Mutational analysis of a minibinder against a DUF5678 domain-containing protein

The target is a bacterial DUF5678 domain-containing protein, modelled with this sequence: MKSKQQVVSENFEAFEKQLPQLLQTHAGKYALLRDKKVVEFFDSVGDAVKYGRDNFPDGLYSVQLVTQEVEDLGYFSHAVP

The starting design is an 88-residue minibinder: MSEEDFDLEAIVSGGDLKAVVKLDKKKNLLYFIFDKGQPGFIIPLPKSLKIKNKEDLKKVLEKGAEIAKKVMKELGIEAEVEFELVKQ

Modelled complex:
């Protein structure tokens, strides 16, 4: 069984590998990740969380905004709508 | 606090929800780990950002805690922030 931190970390690595392609097709969407795969895209984090709670009650999923990577300390606010 | 305890985590909590905000200093990845059914996420920081001391780390965690509080506020939860020393 993986910890929530491991889940988030492994999902993020998988997400990063796909990000250049996702930026061309799903920029600005929220990607839901489960088991190191993007499962679905949503227009809002609220929709992503509703889907995740309904489909993954163990809480072992993560959500990433499909955006250009690399934040400086001044730009954290775009992580949540 | 000892010199080897140069690490911190932010604990952001309100209602029934708790988040831990922590920095992987080797990868410059800011982790947001929520309990319950709330999903976590990672915000990557610039590789050029150097975390040289506890004050630098706390500034990053304060910015992360603001984000976690915003997430909780959009869920209808007013949250409080605590900083905890973590031995590395």
């Amino acid at each position: 069984m993986k910890s929530k931190q491991q889940v988030v970390s492994e999902n993020f690595e998988a997400f990063e590998k796909q990000l250049p392609q996702l930026l061309q097709t799903h920029a600005g969407k929220y990607a839901l990740l489960r088991d190191k795969k993007v499962v679905e895209f949503f227009d809002s984090v609220g929709d992503a969380v509703k889907y995740g709670r309904d489909n993954f009650p163990d809480g072992l999923y993560s959500v990433q905004l499909v955006t250009q990577e690399v934040e400086d300390l001044g730009y954290f606010s775009h992580a949540v709508p | 606090m000892s010199e080897e305890d140069f690490d911190l985590e932010a604990i952001v909590s309100g209602g029934d929800l708790k988040a831990v905000v922590k920095l992987d200093k080797k990868k410059n990845l800011l982790y947001f780990i929520f309990d319950k059914g709330q999903p976590g996420f990672i915000i990557p920081l610039p590789k050029s950002l150097k975390i040289k001391n506890k004050e630098d780390l706390k500034k990053v965690l304060e910015k992360g805690a603001e984000i976690a509080k915003k997430v909780m506020k959009e869920l209808g939860i007013e949250a409080e922030v605590e900083f905890e020393l973590v031995k590395q």

All structures and binding outcomes described here are computed predictions, and none has been measured.

The first candidate carries F32V, Q38L and I42L, and its predicted affinity is higher than that of the starting design. Binder loop residue 38 keeps its backbone hydrogen bond to target Lys4 and, as leucine, also lies against target Val49 and Arg53. In the binder's fourth strand, Leu42 meets target Val8, Phe12 and Gln64 as isoleucine did, while Val32 makes no lasting contact. The added nonpolar packing may explain the gain, but the pose also shifts and no mutation is isolated. All three are carried forward as the baseline.

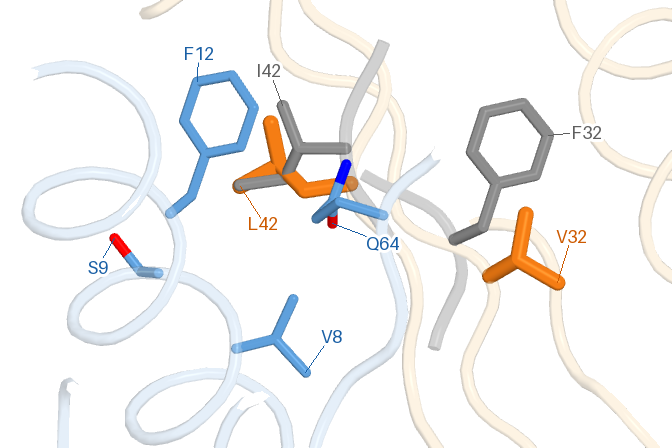
I42L and F32V with target Val8, Phe12 and Gln64, showing old side chains in gray, new ones in orange and target residues in blue. Here and below, any dashes link polar atoms that lie close in one sampled model; the discussion ignores those that don't recur across predictions.

With P39Q, P44L and K63Y, predicted affinity decreases sharply. Binder Pro39, in the loop before the fourth strand, nestles against target Val49, Tyr61, Ser62 and Val63. Glutamine gives up both valines and reaches target Lys4, Gly59 and Leu60, suggesting a poor fit to the nonpolar patch. Binder Leu44 and Tyr63 keep their predecessors' contacts. The baseline is retained.

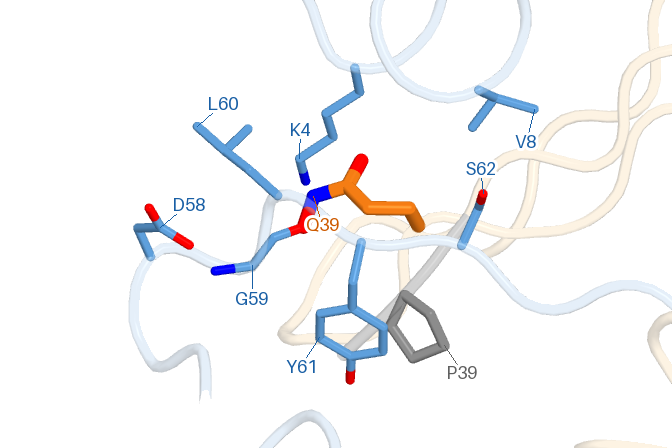
P39Q with target Lys4, Gly59, Leu60, Tyr61 and Ser62.

F34W, L38A and L45M together are predicted to diminish binding greatly and are not kept. Binder Trp34 and Met45 preserve the earlier contacts, but Ala38 loses the packing on target Val49 and Arg53 and the backbone bond to target Lys4. A methyl group is probably too short to cover this surface.

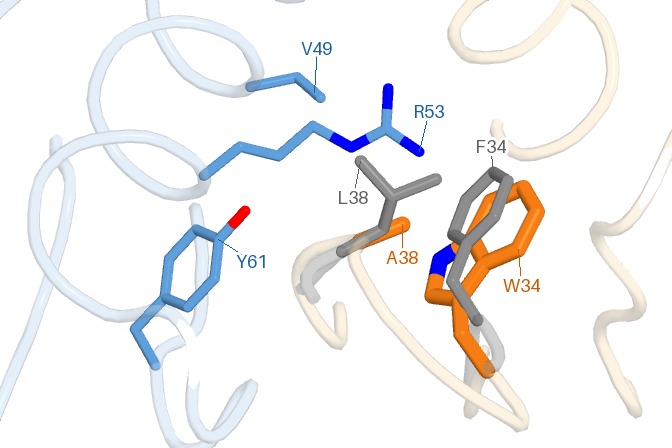
L38A and F34W with target Val49, Arg53 and Tyr61.

Predicted affinity is much lower than the baseline's for P39H, F41H and K70A. Binder His39 no longer reaches target Val49. Binder Phe41 had rested on target Val45 and Val63, whereas histidine hydrogen-bonds to the Val63 backbone and touches target Gln64. In the binder's helix, Ala70 also lets go of target Val45. The new polar contact seems a poor exchange for so much hydrophobic packing.

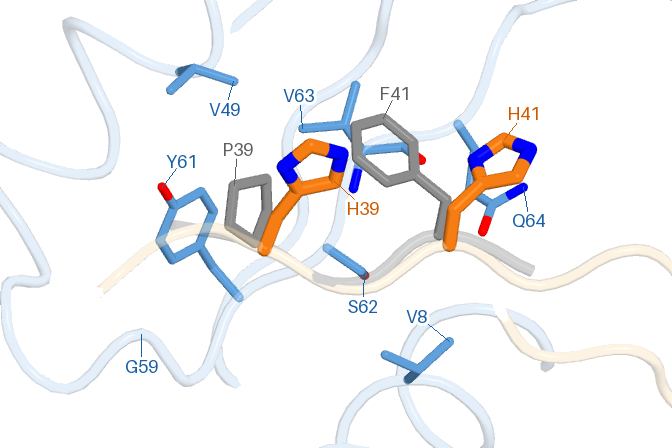
P39H and F41H with target Val49, Tyr61, Val63 and Gln64.

The next candidate combines K36M, P39K and L42Q, and predicted affinity decreases steeply. The binder cannot be placed reliably on the target, so its new contacts are unknown. Putting charged and polar groups where binder Pro39 and Leu42 met largely nonpolar surfaces is a plausible cause.

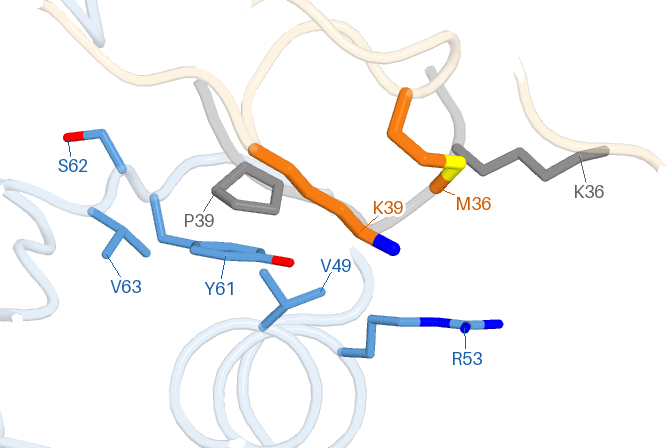
P39K and K36M with target Val49, Tyr61 and Val63.

For D35E, L38I and G40V, predicted affinity is far lower. Binder Glu35 and Ile38 behave like the residues they replace. Binder Gly40, however, had paired its backbone with target Tyr61 and Val63, as neighbouring strands do in a sheet. Valine loses that pairing and leans on target Lys4 and Val8, while binder Pro39 leaves target Ser62 and Val63. The added side chain may wedge the strands apart.

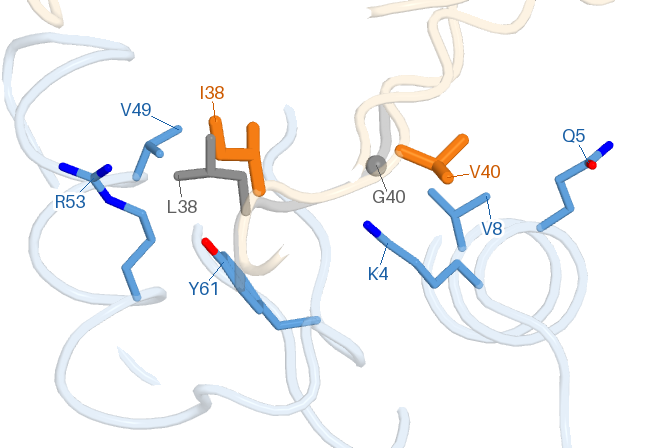
L38I and G40V with target Lys4, Val8, Val49 and Arg53.

L17E, Y31N and G40H are predicted to diminish binding severely. Binder His40 likewise trades backbone pairing for contact with target Lys4 and Val8. In the binder's third strand, the short Asn31 loses the tyrosine's packing on target Gln5 and Val8. Either loss could matter, whereas binder residue 17 has no stable contact in either form.

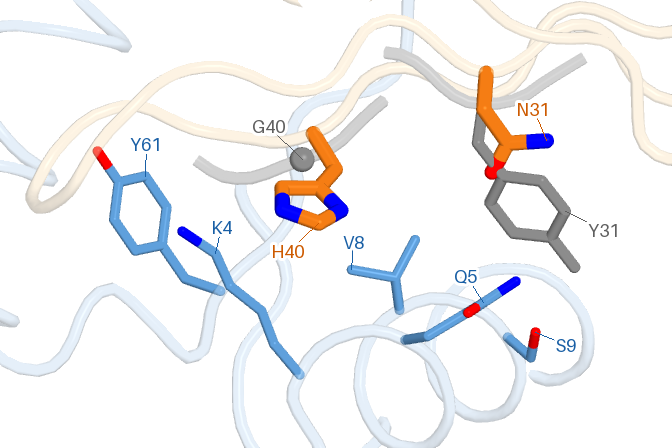
G40H and Y31N with target Lys4, Gln5, Val8 and Tyr61.

When I33Y, P39E and F41L are introduced, predicted affinity decreases markedly. Of the proline's partners, binder Glu39 keeps only target Tyr61, and binder Leu41 holds target Val63 but not Val45. Binder Tyr33 exchanges target Lys4 for Val8. Thinner coverage of the target's valines is a likely cause.

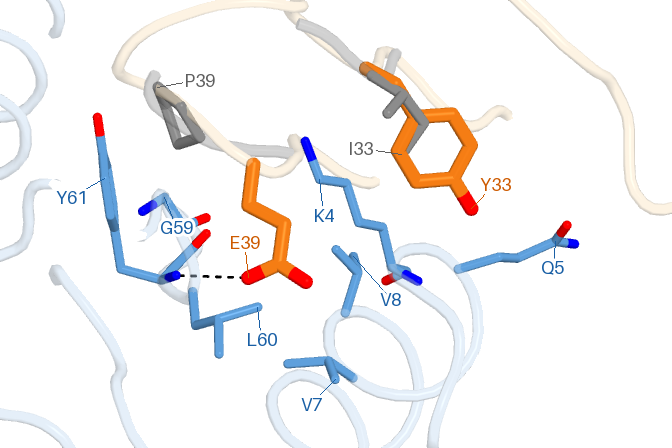
P39E and I33Y with target Gln5, Val8 and Tyr61.

A candidate with L17K, P39I and L75F has much lower predicted affinity. Binder Ile39 stays on target Tyr61 but leaves Val49, Ser62 and Val63 for Lys4, Val7, Val8 and Leu60. Binder Phe75 loses the leucine's contact with target Lys50, and binder Lys17 remains unengaged. Hydrophobicity alone thus seems insufficient at position 39, where the proline ring may set the shape of the loop.

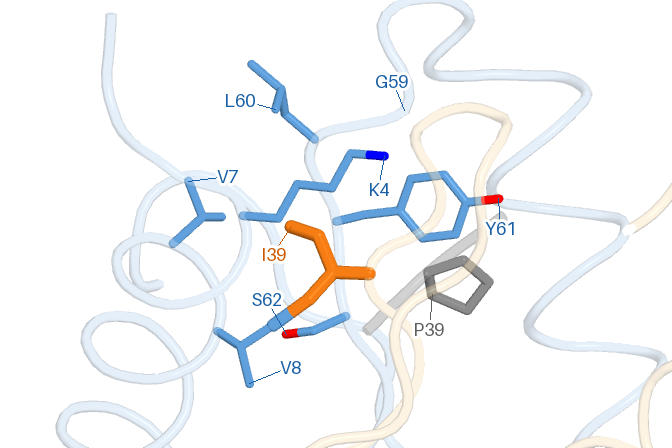
P39I with target Lys4, Val7, Val8, Leu60 and Tyr61.

The combination of I33L, G40V and P46T is predicted to diminish binding substantially. This time binder Val40 keeps the strand pairing while touching target Lys4 and Val8, and binder Thr46 gains a backbone bond to target Glu71. However, binder residues 33, 36 and 38 all lose contact with target Lys4. A side chain at position 40 may therefore crowd its surroundings even when the pairing survives.

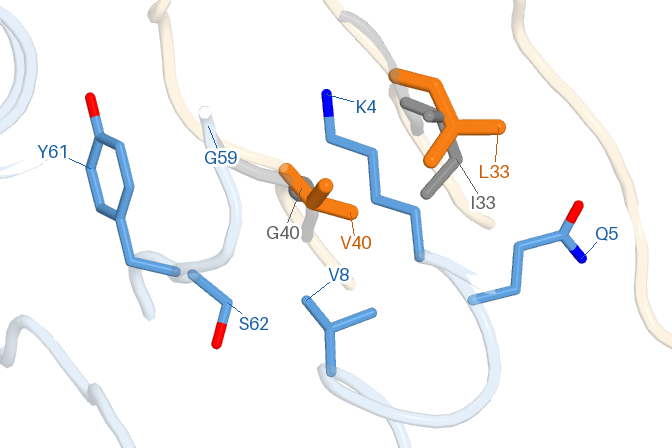
G40V and I33L with target Lys4, Gln5, Val8 and Tyr61.

G15K, I33L and L38M leave predicted affinity about the same, and the baseline stands. Binder Met38 reproduces the leucine's contacts with target Lys4, Val49 and Arg53, and binder Leu33 meets target Lys4 and Gln5 as isoleucine did. Binder Lys15 finds no steady partner. Nonpolar side chains of similar size appear acceptable at positions 33 and 38.

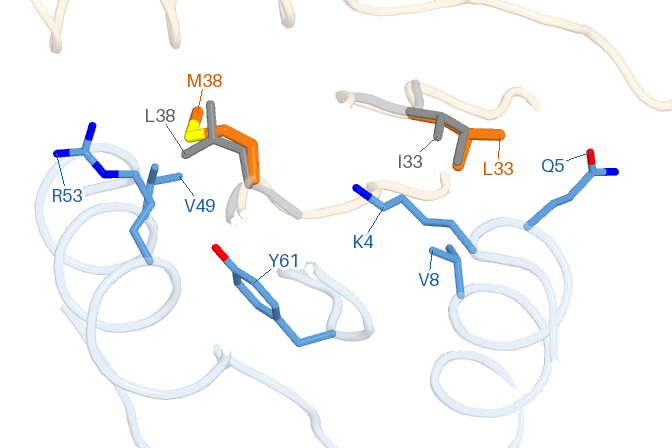
L38M and I33L with target Lys4, Gln5, Val49 and Arg53.

With K36H, F41Y and E74R, predicted affinity is far lower. Binder His36 keeps its backbone bond to target Lys4, but binder Tyr41 loses target Val45. Binder Arg74 only grazes target Gly46, whose backbone the glutamate had hydrogen-bonded, and the binder's helix also releases target Val45, Val49 and Lys50. The extra hydroxyl, the charge reversal or both may displace this helix.

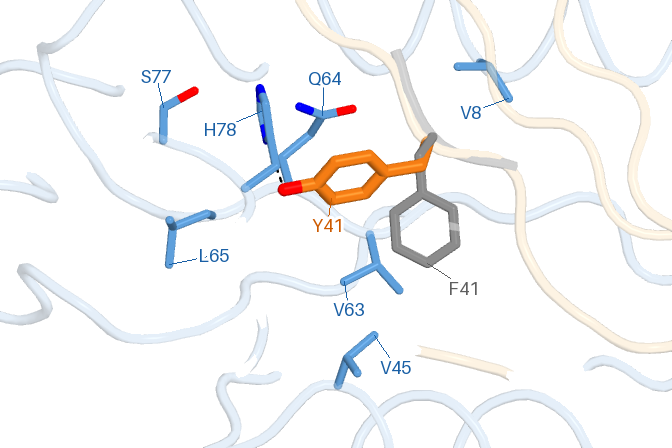
F41Y with target Val45, Val63 and Gln64.

Predicted affinity is essentially unchanged by Y31F, K36N and L42A, which are not adopted. Binder Phe31 still covers target Gln5 and Val8 and adds Ser9. Binder Ala42 loses target Val8 but retains Phe12 and the backbone bond to Gln64, while binder Asn36 drops the bond to target Lys4. New packing of binder Leu29 on target Phe12, and of binder Ile33 on target Val8, may compensate.

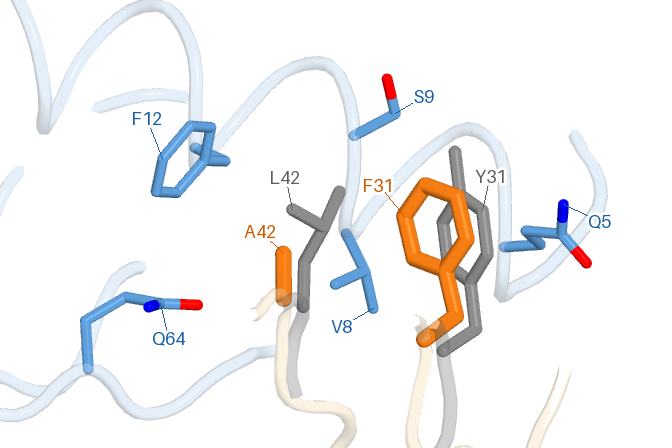
L42A and Y31F with target Gln5, Val8, Ser9 and Phe12.

Introducing L38K, P39N and S48V decreases predicted affinity greatly. Binder Lys38 leaves target Val49 and Arg53, binder Asn39 retains only target Tyr61, and binder residue 48 stays out of steady contact. The binder shifts position, and its Gly37 and Gly40 lose their backbone bonds to target Tyr61. The side chains at 38 and 39 may help hold the adjacent backbone in register.

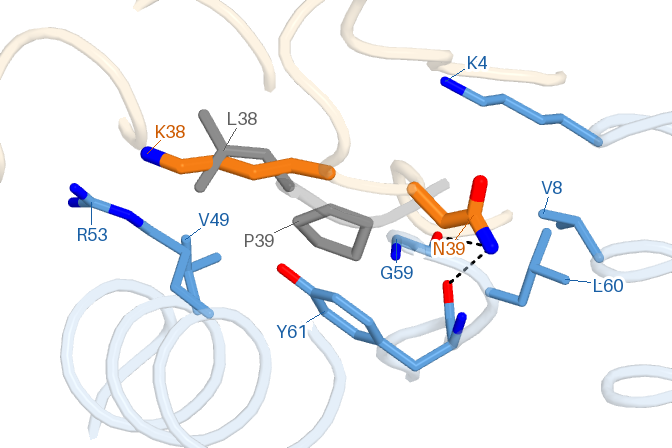
P39N and L38K with target Val49, Arg53, Gly59 and Tyr61.

The candidate bearing L38D, L42P and P46K roughly matches the baseline in predicted affinity and does not replace it. Binder Asp38 loses target Val49 but forms a salt bridge with target Arg53. Binder Pro42, lacking an amide hydrogen, loses the backbone bond to target Gln64 yet still covers target Val8 and Phe12. Binder Lys46 leaves target Val70, and the helix sheds contacts. The new charge pair, with another between binder Lys27 and target Glu13, may offset these losses.

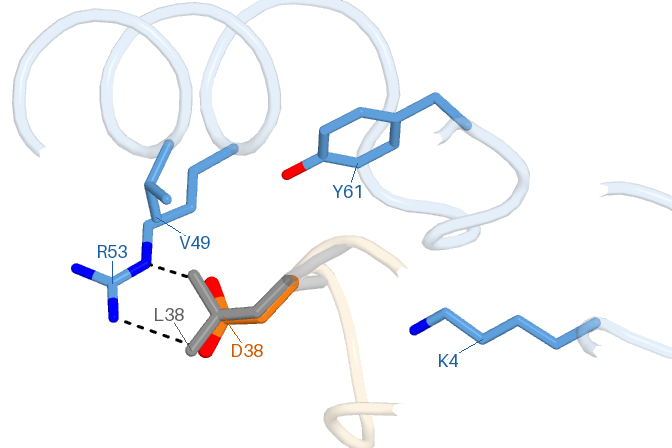
L38D with target Lys4, Val49 and Arg53.

P39H, P44F and E74Y give a much lower predicted affinity. No dependable arrangement of the complex emerges, so contacts cannot explain the result. In the baseline, binder Pro39 sits against target Val49 and Tyr61 to Val63, binder Pro44 against target Phe12, and binder Glu74 against target Gly46. Bulky rings might disturb any of these sites.

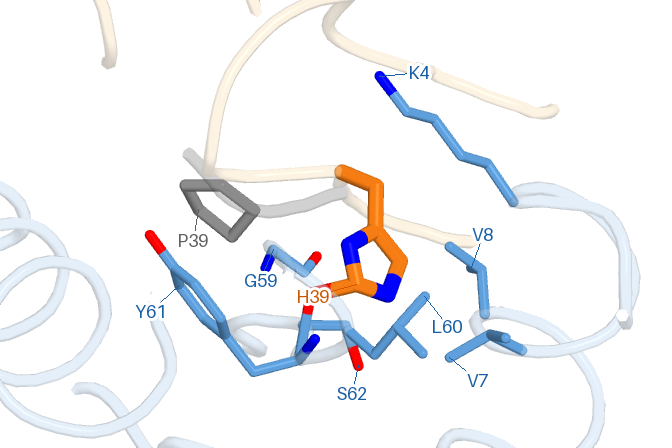
P39H with target Leu60, Tyr61 and Ser62.

F34W, L38K and P44A are predicted to diminish binding strongly. Binder Trp34 keeps its backbone bond to target Lys4, and binder Ala44 still touches target Phe12. Binder Lys38, in contrast, gives up the leucine's contacts and brings a positive charge close to target Arg53. Repulsion is a reasonable inference, given that aspartate was tolerated here.

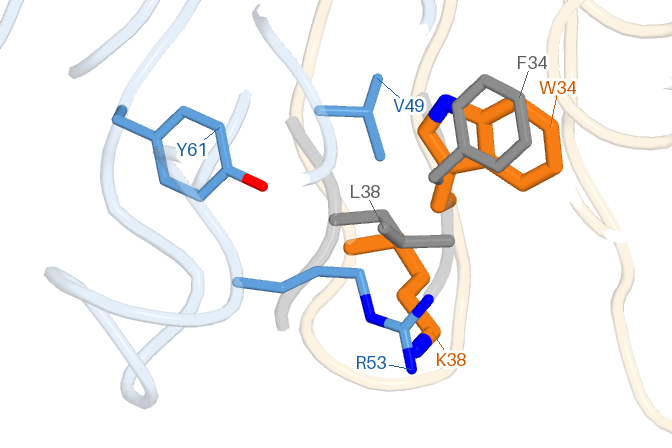
L38K and F34W with target Val49, Arg53 and Tyr61.

With L29R, I33L and E62L, predicted affinity increases. In the binder's third strand, Leu29 had no steady partner, whereas Arg29 forms a salt bridge with target Glu13, and nearby binder Tyr31 gains a hydrogen bond to target Ser9. Binder Leu33 keeps target Gln5 but not Lys4, and binder residue 62 makes no lasting contact before or after. The salt bridge is the most evident explanation, although it is not tested alone. This candidate becomes the baseline.

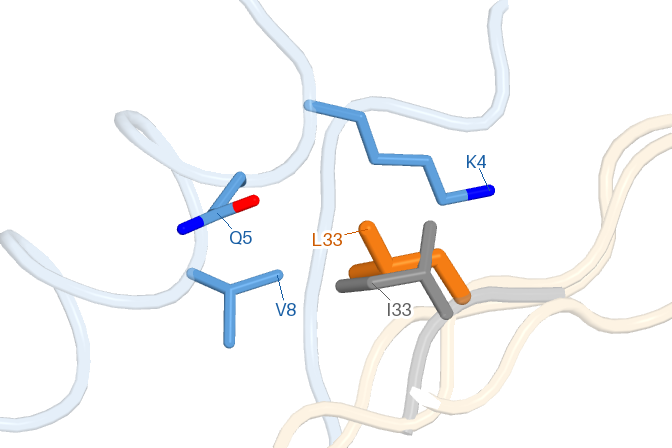
I33L with target Lys4, Gln5 and Val8.

Against this baseline, F34R, F41M and E74M lower predicted affinity and are not kept. Binder Arg34 preserves the backbone bond to target Lys4, but binder Met41 loses target Val45. Binder Met74 touches target Val45 and Gly46 without the glutamate's hydrogen bond, and binder Lys70, Val71 and Leu75 lose contacts with target Val45, Val49 and Lys50, respectively. The flexible methionines may anchor the helix less well.

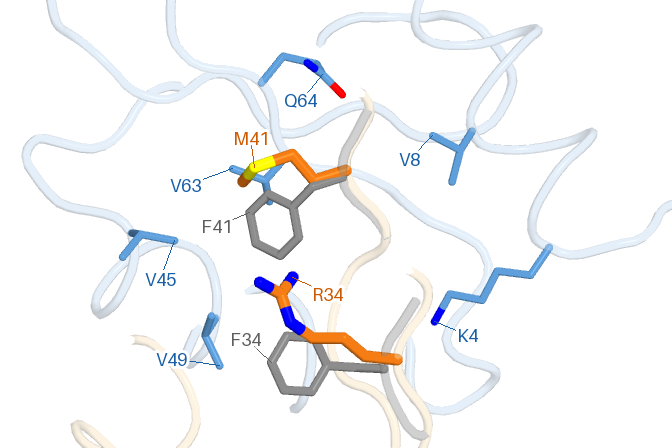
F41M and F34R with target Lys4, Val45, Val49 and Val63.

The best design overall, with higher predicted affinity than the start and a confidently modelled interface, carries L29R, F32V, I33L, Q38L, I42L and E62L: MSEEDFDLEAIVSGGDLKAVVKLDKKKNRLYVLFDKGLPGFLIPLPKSLKIKNKEDLKKVLLKGAEIAKKVMKELGIEAEVEFELVKQ

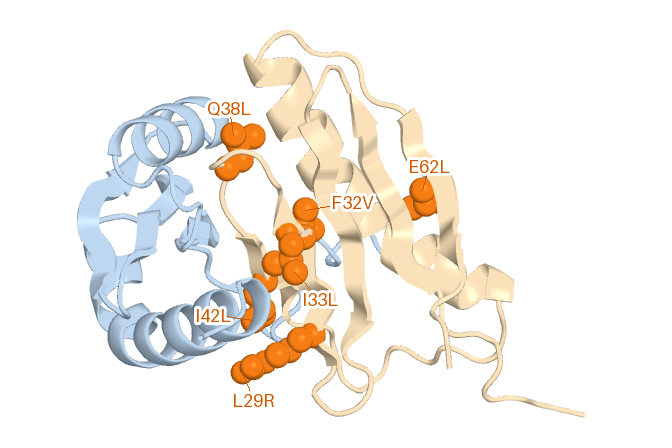
The final complex, with the target in pale blue, the binder in pale orange and side chains that differ from the start as orange spheres.

Because mutations always came in groups, the preferences of single positions are inferred. The predictions favor a binder centred on Pro39, Gly40 and Phe41: a proline fitted against target Val49 and Tyr61 to Val63, a glycine that pairs its backbone with target Tyr61 and Val63, and a nonpolar aromatic ring spanning target Val45 and Val63. Every candidate altering one of these has lower predicted affinity. At binder position 38, the models favor leucine or methionine over target Val49 and Arg53, or an aspartate paired with that arginine. Binder position 42 accepts nonpolar residues of several sizes against target Phe12.

Around this core, the predictions favor binder Arg29 opposite target Glu13, an aromatic residue at 31 and an aliphatic one at 33 along the target helix bearing Gln5, and an undisturbed binder helix face of Lys70, Val71, Glu74 and Leu75 against target Val45, Gly46, Val49 and Lys50. They argue against replacing binder Pro39 or Phe41, adding a side chain at position 40, or placing lysine or alanine at position 38, and, with less certainty, against replacing binder Phe34, Pro44 or Glu74.